# Mutational analysis of a minibinder against a plasmid pRiA4b ORF-3 family protein

The starting design is a 63-residue minibinder that lays two helices against loops of its target, a plasmid pRiA4b ORF-3 family protein from Bacteroidota. All structures and binding outcomes described here come from computation, and none has been measured.

Target sequence: MTFQFKIQIKNITKPPVWRRLLIADSATFERFHEVIQAAFGWEDYHMFQFSRTGYGSDEIIGIVDEEEDDDFFMAYTKLDASKVKLSEIFQFVGQKYIYIYDFGDDWTHQITLEAILDDTILNPELLAGKGACPPEDCGGVWGYANLKDILSDNKHPEYKEMKKWLGLKPKQEWDPNFFDLEKQQIAVRQS

Starting binder sequence: MSPKGRQMLRWLQRDYALDDFRYNRARAQLPHAKDPARTRGEMAQAQERMDTLAFFIAEVLAR

Co-folded model of the target and the binder:
């Protein structure tokens, strides 16, 4: 089976930021995390987790240290993302889940299972998307809103510093609507 | 601690330090803020994220 997912960062508007992708139902959640990272264009150097409801959930799928991590949290269940398959969690079209990347910036995503296809694909595929990926370490949803505000006005006192922080060339602008589908399709296929 | 545990701790501690910096930067700006309620909100948000990170740091260290 192949799963079609829509993955949208919560609480971002103008534009909303989301990706639509295909992945084999036999993929692990660790594999799913890697594909999501490639779909958005993040660099995968923060903690991540999947759950039904986000922080405080009674079941978390994430990074588990097998040598030391058995049964540390009796208040909730922690499952190893490298071992749990997507088919163990996702069974119905319309089913929702939460993905959190970066426990500091708190990039919370809603995952929606949009379709279950009979074919099994060898490689994940990016079908569509919207909005530029928020830069790593920009301060979460609030920091990204502030970044967009600063960069929308070249007379803003922080404009030059923010462009420098992003590594933008003098003539390069930040476009929150920019999404290069072909570039990210290659990244997903090669992930 | 295993190599995986050290990696988790390194990520969490780095993220904690970044929110600590954001908190202190906002606190330093507060006397001159155009909108002090927004600046206090930024501090509160950074503190909440640090509390979350401290919980996960403690998890990694407690095993």
């Amino acid at each position: 089976m192949t799963f079609q997912f829509k993955i949208q960062i919560k609480n971002i508007t103008k534009p909303p930021v989301w990706r639509r992708l295909l992945i084999a139902d036999s993929a692990t959640f660790e594999r799913f995390h890697e594909v999501i990272q490639a779909a958005f264009g993040w660099e995968d150097y923060h903690m991540f987790q999947f759950s039904r409801t986000g922080y405080g959930s009674d079941e978390i799928i994430g990074i588990v240290d097998e040598e030391e991590d058995d049964d540390f949290f009796m208040a909730y269940t922690k499952l190893d993302a490298s071992k749990v398959k997507l088919s163990e969690i996702f069974q119905f079209v319309g089913q929702k889940y939460i993905y959190i990347y970066d426990f500091g910036d708190d990039w919370t995503h809603q995952i929606t299972l949009e379709a279950i296809l009979d074919d099994t694909i060898l490689n994940p595929e990016l079908l569509a998307g919207k909005g530029a990926c928020p830069p790593e370490d920009c301060g979460g949803v609030w920091g990204y809103a502030n970044l967009k505000d600063i960069l929308s006005d070249n007379k803003h006192p922080e404009y030059k510093e923010m462009k420098k922080w992003l590594g933008l060339k003098p003539k390069q602008e930040w476009d929150p609507n920019f999404f290069d589908l072909e570039k990210q399709q290659i990244a997903v296929r090669q992930s | 601690m295993s190599p995986k545990g050290r990696q988790m701790l390194r990520w969490l501690q780095r993220d904690y330090a970044l929110d600590d910096f954001r908190y202190n930067r906002a606190r330093a700006q507060l006397p001159h803020a155009k909108d002090p309620a927004r600046t206090r909100g930024e501090m509160a948000q950074a503190q909440e994220r640090m509390d979350t990170l401290a919980f996960f740091i403690a998890e990694v260290l407690a095993r």

The binder's N-terminus rests against target Ile63, Val64 and Asp65. Along helix 1, binder Met8, Trp11 and Leu12 gather around target Met47, Asp15 hydrogen-bonds to target His46, and Leu18 and Arg22 face an acidic patch formed by target Asp102, Asp105 and Asp137. On helix 2, binder Glu42 touches target Trp142, while Arg49, Thr52, Leu53 and Phe56 cover target Gly104, Phe103 and Tyr55.

Each round mutates the binder and compares the result with the parent sequence, the best design up to that point.

## Round 1: Trp11 to Arg

Changing Trp11 to Arg in helix 1 is predicted to destabilize the complex severely. The tryptophan lies against target Tyr45, His46 and Met47 and hydrogen-bonds to the Tyr45 backbone. The variant cannot be placed reliably on the target, perhaps because a flexible arginine does not replace the anchoring of the broad indole ring in this sequence. The parent sequence stays.

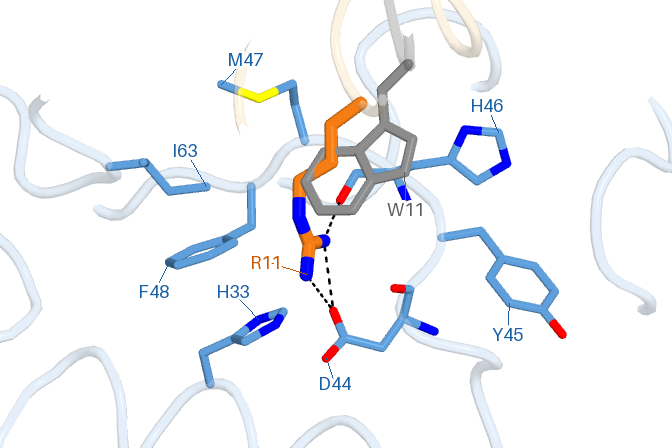
Trp11 to Arg near target Tyr45, His46 and Met47, with the old side chain gray, the new one orange and target residues blue. Each close-up shows one of several predicted models, with close polar atoms joined by dashes; the discussion ignores those that don't recur across predictions.

## Round 2: Trp11 to Arg, Ala37 to Glu and Thr52 to Arg

With Trp11 to Arg in helix 1, and Ala37 to Glu and Thr52 to Arg in helix 2, predicted binding is much stronger. Arg11 now hydrogen-bonds to the backbone of target Asp44 and His46. Arg52 keeps the threonine's contact with target Tyr55, reaches Phe103 and Asp106, and hydrogen-bonds to the Phe103 and Gly104 backbone. Position 37 makes no lasting contact before or after.

Added positive charge plausibly suits this acidic surface, but no single mutation can be credited. Since Arg11 alone fares poorly, its effect appears to depend on its companions. All three mutations enter the parent sequence.

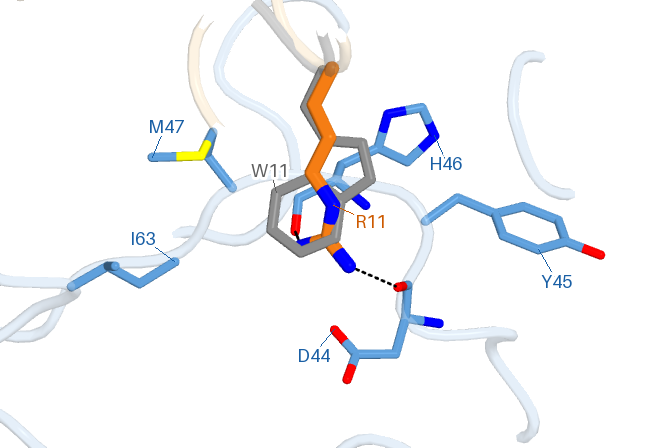
Trp11 to Arg beside target Asp44, Tyr45, His46 and Met47.

## Round 3: Arg38 to Glu, Glu42 to Lys and Leu53 to Gln

The helix 2 mutations Arg38 to Glu, Glu42 to Lys and Leu53 to Gln are together predicted to weaken binding greatly, leaving no dependable binding pose. In the parent sequence, Arg38 forms salt bridges with target Asp149 and Glu158, Arg38 and Glu42 both touch target Trp142, and Leu53 covers target Phe103. Reversing the charge at 38 could cause repulsion, and a polar glutamine may suit Phe103 poorly, but the effects cannot be separated. None is kept.

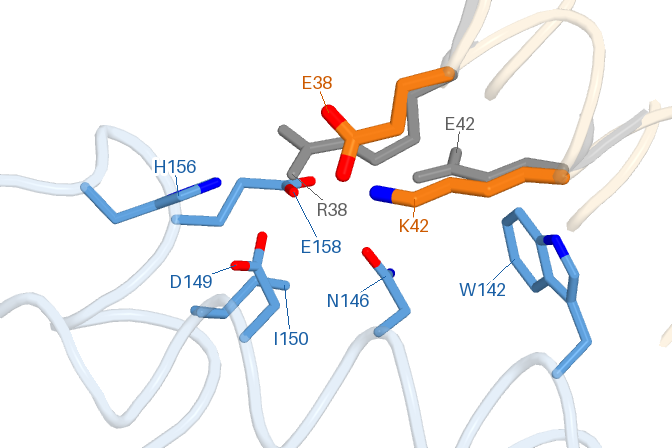
Arg38 to Glu and Glu42 to Lys, laid onto the earlier design's pose near target Trp142, Asp149, His156 and Glu158.

## Round 4: Leu18 to Lys

Replacing Leu18 with Lys in helix 1 is predicted to stabilize the complex. The leucine merely rests against target Asp137, whereas the lysine forms salt bridges with Asp102, Asp105 and Asp137 and touches Gly104. Binder Asp15 and Asp19 also settle against Gly104, although Arg38 loses its bridge to target Asp149. The gain probably comes from offering a positive charge to clustered carboxylates that previously faced a hydrocarbon. Lys18 joins the parent sequence.

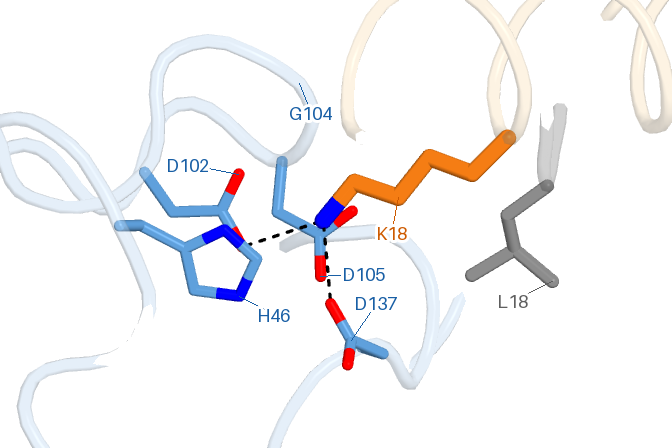
Leu18 to Lys among target Asp102, Gly104, Asp105 and Asp137.

## Round 5: Met8 to Tyr, Glu42 to Val and Arg52 to Ile

A variant with Met8 to Tyr in helix 1, plus Glu42 to Val and Arg52 to Ile in helix 2, underperforms badly in silico. Tyr8 retains the methionine's contacts with target Met47 and Ile63 and adds Asp65. However, Val42 leaves target Trp142, and Ile52 only grazes target Met74, giving up Tyr55 and the arginine's salt bridge to Asp106. The binder shifts, and its N-terminus loses hydrogen bonds to target Val64 and Asp65. Any of the mutations could contribute, and all are dropped.

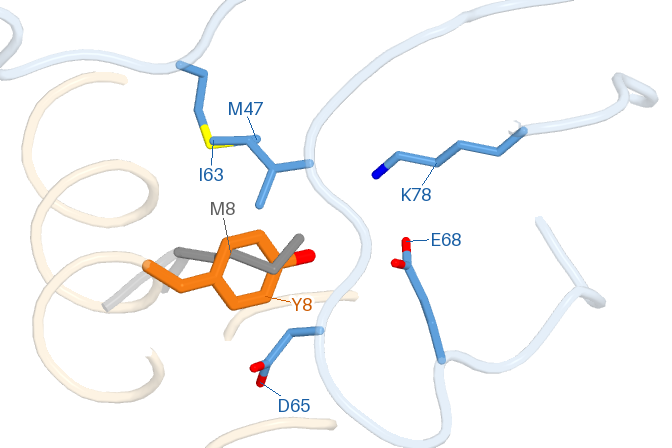
Met8 to Tyr near target Met47, Ile63 and Asp65.

## Round 6: Gln45 to His

With Gln45 to His in helix 2, the design is predicted to bind worse. The glutamine only brushes target Trp142, and the histidine makes fuller contact. Elsewhere, binder Arg38 regains target Asp149, but Lys18 loses its salt bridge to target Asp102 and Arg11 leaves target Met47. Closer contact at this edge may come at the expense of helix 1. Gln45 is retained.

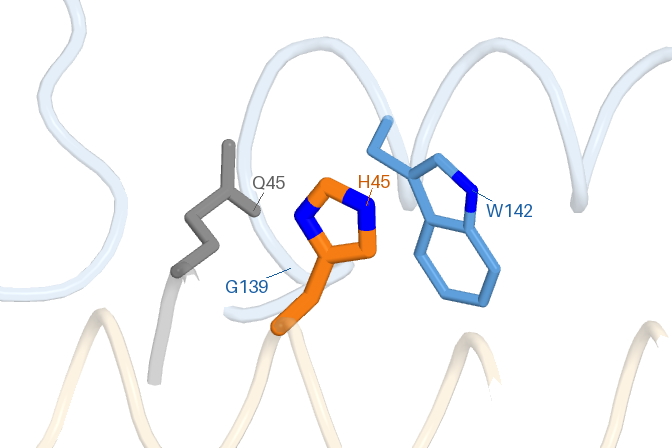
Gln45 to His beside target Gly139 and Trp142.

## Round 7: Arg11 to His

Predicted binding is far weaker after Arg11 to His in helix 1. The arginine stretches along target Tyr45, His46 and Met47 and hydrogen-bonds to the Asp44 and His46 backbone. Histidine makes only a hydrogen bond to the Tyr45 backbone, and binder Asp15 and Lys18 lose touch with target Gly104. The shorter, mostly neutral side chain seems unable to span this loop, and the parent sequence keeps Arg11.

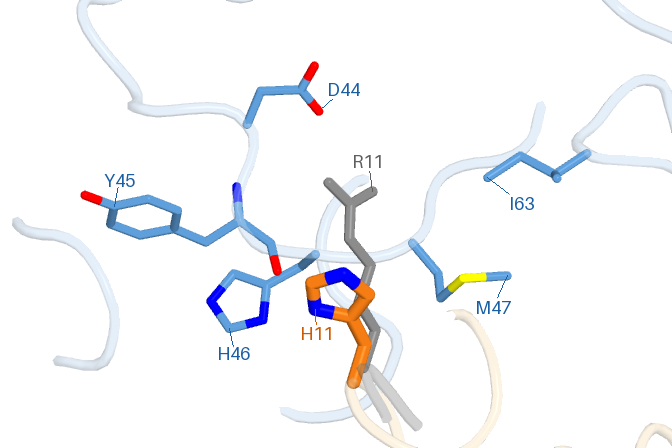
Arg11 to His beside target Asp44, Tyr45, His46 and Met47.

## Round 8: Asp15 to Asn

Mutating Asp15 to Asn in helix 1 is predicted to destabilize the complex sharply, and no well-defined pose emerges. The aspartate sits close to target Asp102 and Asp137, so removing its charge might seem helpful. Yet it also hydrogen-bonds to target His46. Because asparagine is nearly the same size, the result suggests that the carboxylate itself matters, perhaps as a partner for His46. Asp15 stays.

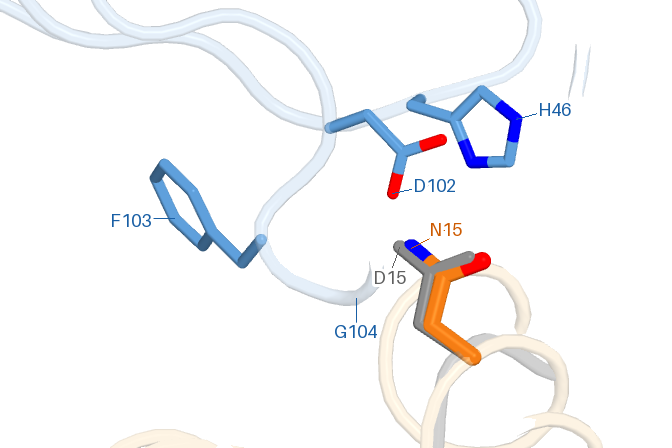
Asp15 to Asn, laid onto the earlier design's pose near target His46, Asp102 and Gly104.

## Round 9: Gly5 to Arg, Gln7 to Leu and Gln47 to Glu

Gly5 to Arg and Gln7 to Leu in helix 1, combined with Gln47 to Glu in helix 2, are predicted to weaken binding substantially. Arg5 trades the glycine's backbone hydrogen bond to target Asp65 for a salt bridge and touches target Glu68, while binder Arg63 loses its bridge to Glu68. Binder positions 7 and 47 have no stable contact in either form. These modest changes do not explain so large a loss. The parent sequence is unchanged.

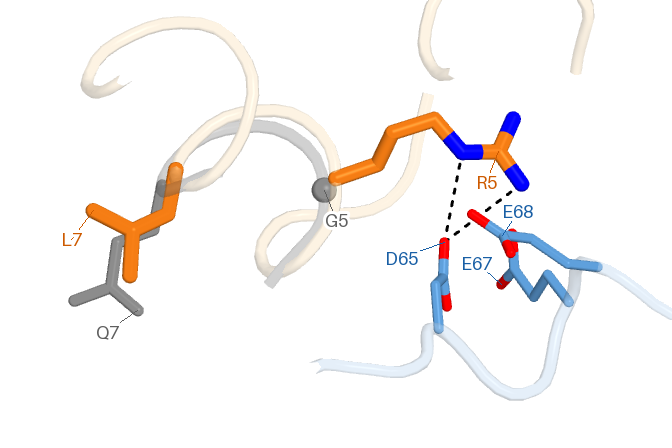
Gly5 to Arg and Gln7 to Leu near target Asp65, Glu67 and Glu68.

## Round 10: Arg14 to Ile, Asp15 to His and Asp19 to His

The helix 1 variant carrying Arg14 to Ile, Asp15 to His and Asp19 to His is predicted to bind much worse, and its position on the target is uncertain. In the parent sequence, Arg14 only skims target Tyr45 and His46, while both aspartates touch target Gly104. Losing the Asp15 carboxylate is a plausible cause given round 8, though the other mutations may contribute. All three are discarded.

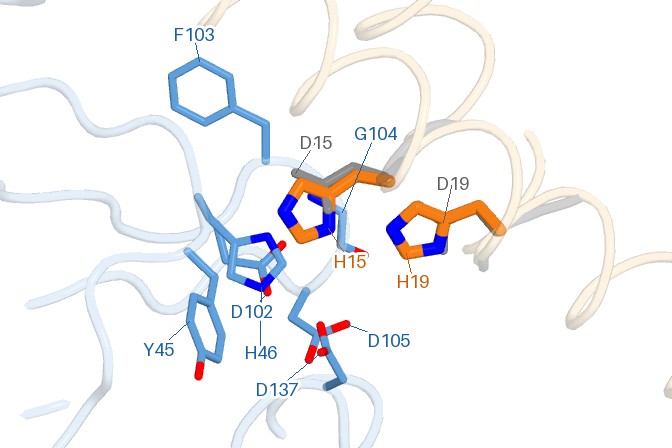
Asp15 to His and Asp19 to His, laid onto the earlier design's pose near target His46, Asp102, Gly104 and Asp105.

## Round 11: Lys4 to Ala, Asp15 to Glu and Arg52 to Leu

Combining Lys4 to Ala and Asp15 to Glu in helix 1 with Arg52 to Leu in helix 2 gives far weaker predicted binding and no trustworthy pose. Alanine removes the long side chain lying along target Ile63 and Asp65, and leucine cannot form a salt bridge with target Asp106. Glutamate preserves the charge beside target His46 but extends it farther. Whether Glu15 alone would be tolerated remains unknown, and the set is not adopted.

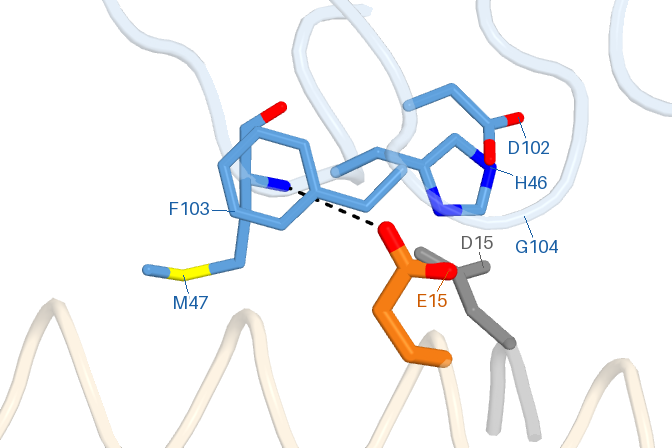
Asp15 to Glu near target His46, Asp102 and Gly104.

## Round 12: Arg49 to Thr

Arg49 to Thr, in helix 2, underperforms the parent sequence in silico. The arginine runs along target Gly104, Asp105 and Asp106, hydrogen-bonding to the backbone and forming a salt bridge with Asp106. Threonine still touches Gly104 and hydrogen-bonds to Asp106, but loses the backbone bonds and the charge pairing, which probably accounts for the decline. Arg49 remains.

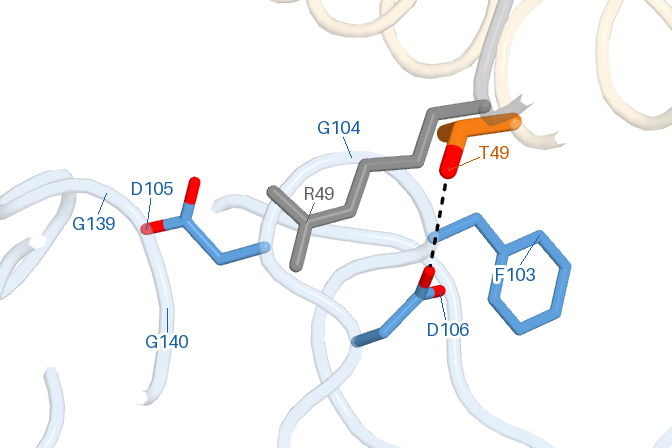
Arg49 to Thr beside target Gly104, Asp105 and Asp106.

## Round 13: Arg11 to Tyr

Substituting Arg11 with Tyr in helix 1 is predicted to weaken binding markedly. The ring preserves contact with target Tyr45, His46 and Met47, but the backbone hydrogen bonds to Asp44 and His46 disappear. Binder Asp15, Lys18 and Asp19 also leave target Gly104. Together with round 7, this suggests that the parent sequence relies on arginine's combination of reach and hydrogen bonding. The mutation is not kept.

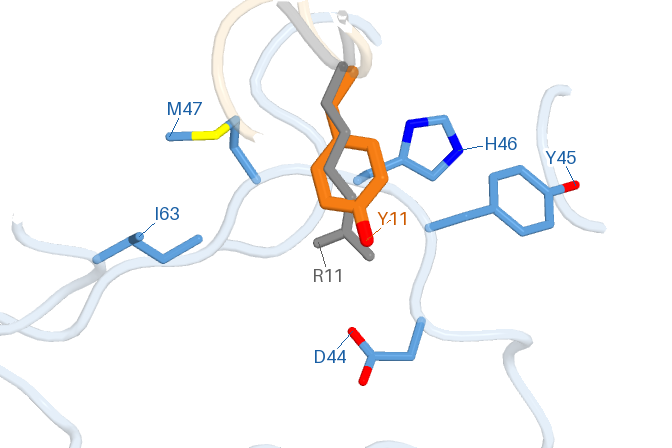
Arg11 to Tyr beside target Asp44, Tyr45, His46 and Met47.

## Round 14: Glu42 to Asp

Changing Glu42 to Asp in helix 2 is predicted to destabilize the complex greatly. The charge is the same, but the shorter side chain no longer holds contact with target Trp142, echoing Val42 in round 5. Farther away, binder Met8 loses target Met47 and Leu12 loses target Phe103. Side-chain length may help seat the binder, although the local change does not fully explain the size of the effect. Glu42 stays.

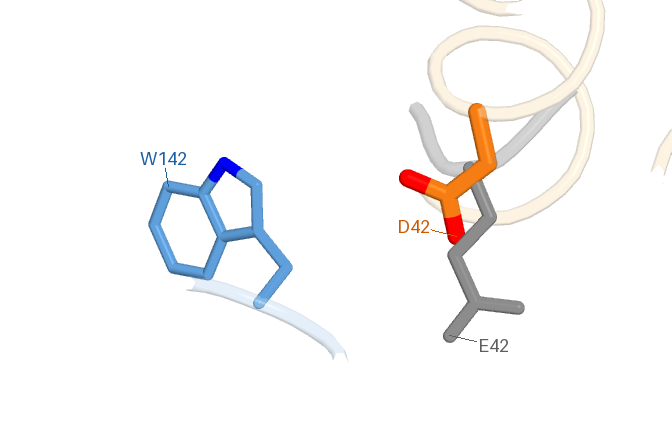
Glu42 to Asp beside target Trp142.

## Round 15: Arg49 to Tyr

The design with Arg49 to Tyr in helix 2 is predicted to bind far worse. Tyrosine touches and hydrogen-bonds to target Asp106, but gives up the salt bridge and the contacts with Gly104 and Asp105. Like threonine, it lacks a positive charge, and its rigid ring may follow the loop less well, which could explain the larger loss. The parent sequence keeps Arg49.

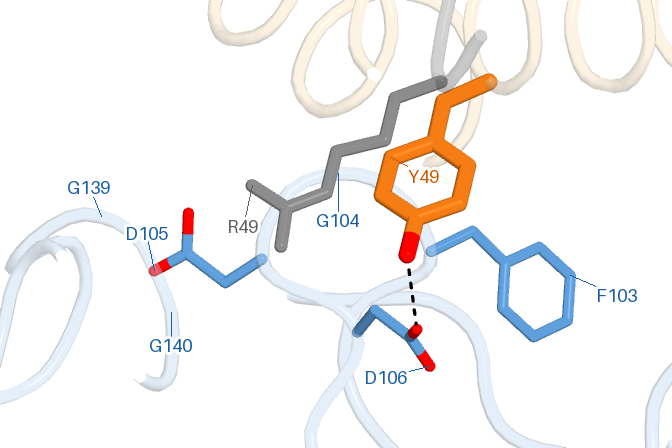
Arg49 to Tyr beside target Gly104, Asp105 and Asp106.

## Round 16: Arg52 to Leu

Arg52 to Leu in helix 2, here on its own, underperforms by a wide margin in silico. Leucine maintains contact with target Tyr55 but loses the salt bridge to Asp106, and binder Leu12 slips off target Phe103. Nonpolar contact alone thus appears insufficient here, and the loss of Arg52 may also have contributed in rounds 5 and 11. Arg52 is retained.

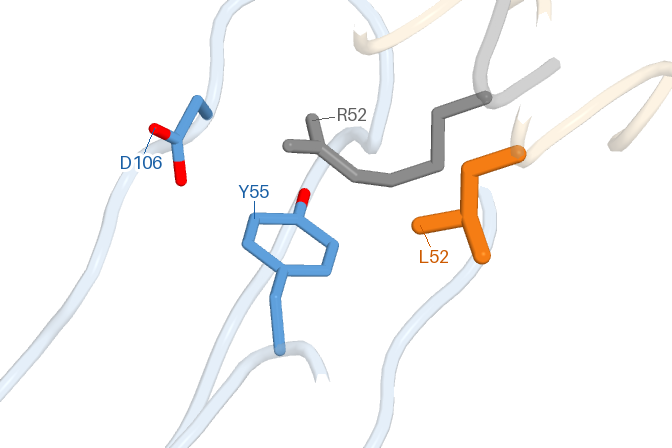
Arg52 to Leu near target Tyr55 and Asp106.

## The final design

The best design is that of round 4, which carries Trp11 to Arg, Leu18 to Lys, Ala37 to Glu and Thr52 to Arg. It is predicted to bind much better than the starting design, and its interface is modelled with confidence.

Final binder sequence: MSPKGRQMLRRLQRDYAKDDFRYNRARAQLPHAKDPERTRGEMAQAQERMDRLAFFIAEVLAR

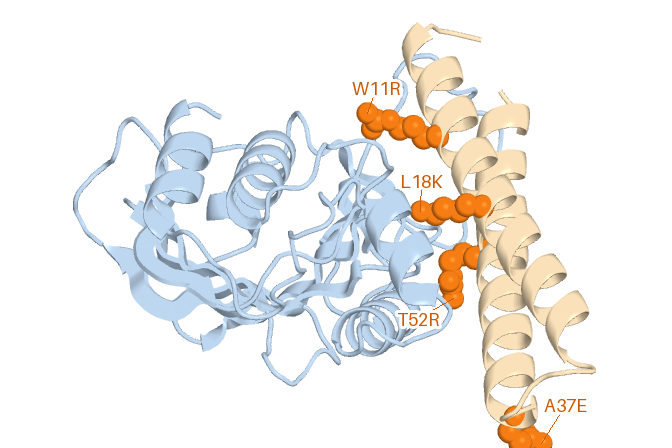
The whole final complex, with the target pale blue, the binder pale orange and side chains that differ from the start as orange spheres.

## What the target asks of a binder

The predictions favor long, positively charged side chains facing the target's acidic loops. Binder Lys18 pairs with target Asp102, Asp105 and Asp137, supported by Arg22, while Arg49 and Arg52 pair with target Asp106. Arginine is also preferred over histidine or tyrosine at binder position 11, along the target's Asp44 to Met47 loop, though it appears only in the better designs together with Glu37 and Arg52.

The predictions also favor two acidic binder residues: Asp15 beside target His46, despite nearby negative charges, and Glu42, long enough to reach target Trp142. Binder Met8, Leu12, Leu53 and Phe56 provide nonpolar contact with target Met47, Ile63, Phe103 and Tyr55, although none is tested by a single mutation.

The changes to avoid, by these predictions, are uncharged replacements for the arginines at 49 and 52, neutralizing Asp15 and shortening Glu42. A new contact, such as that of binder His45 with target Trp142, is worth pursuing only if the rest of the interface stays in place.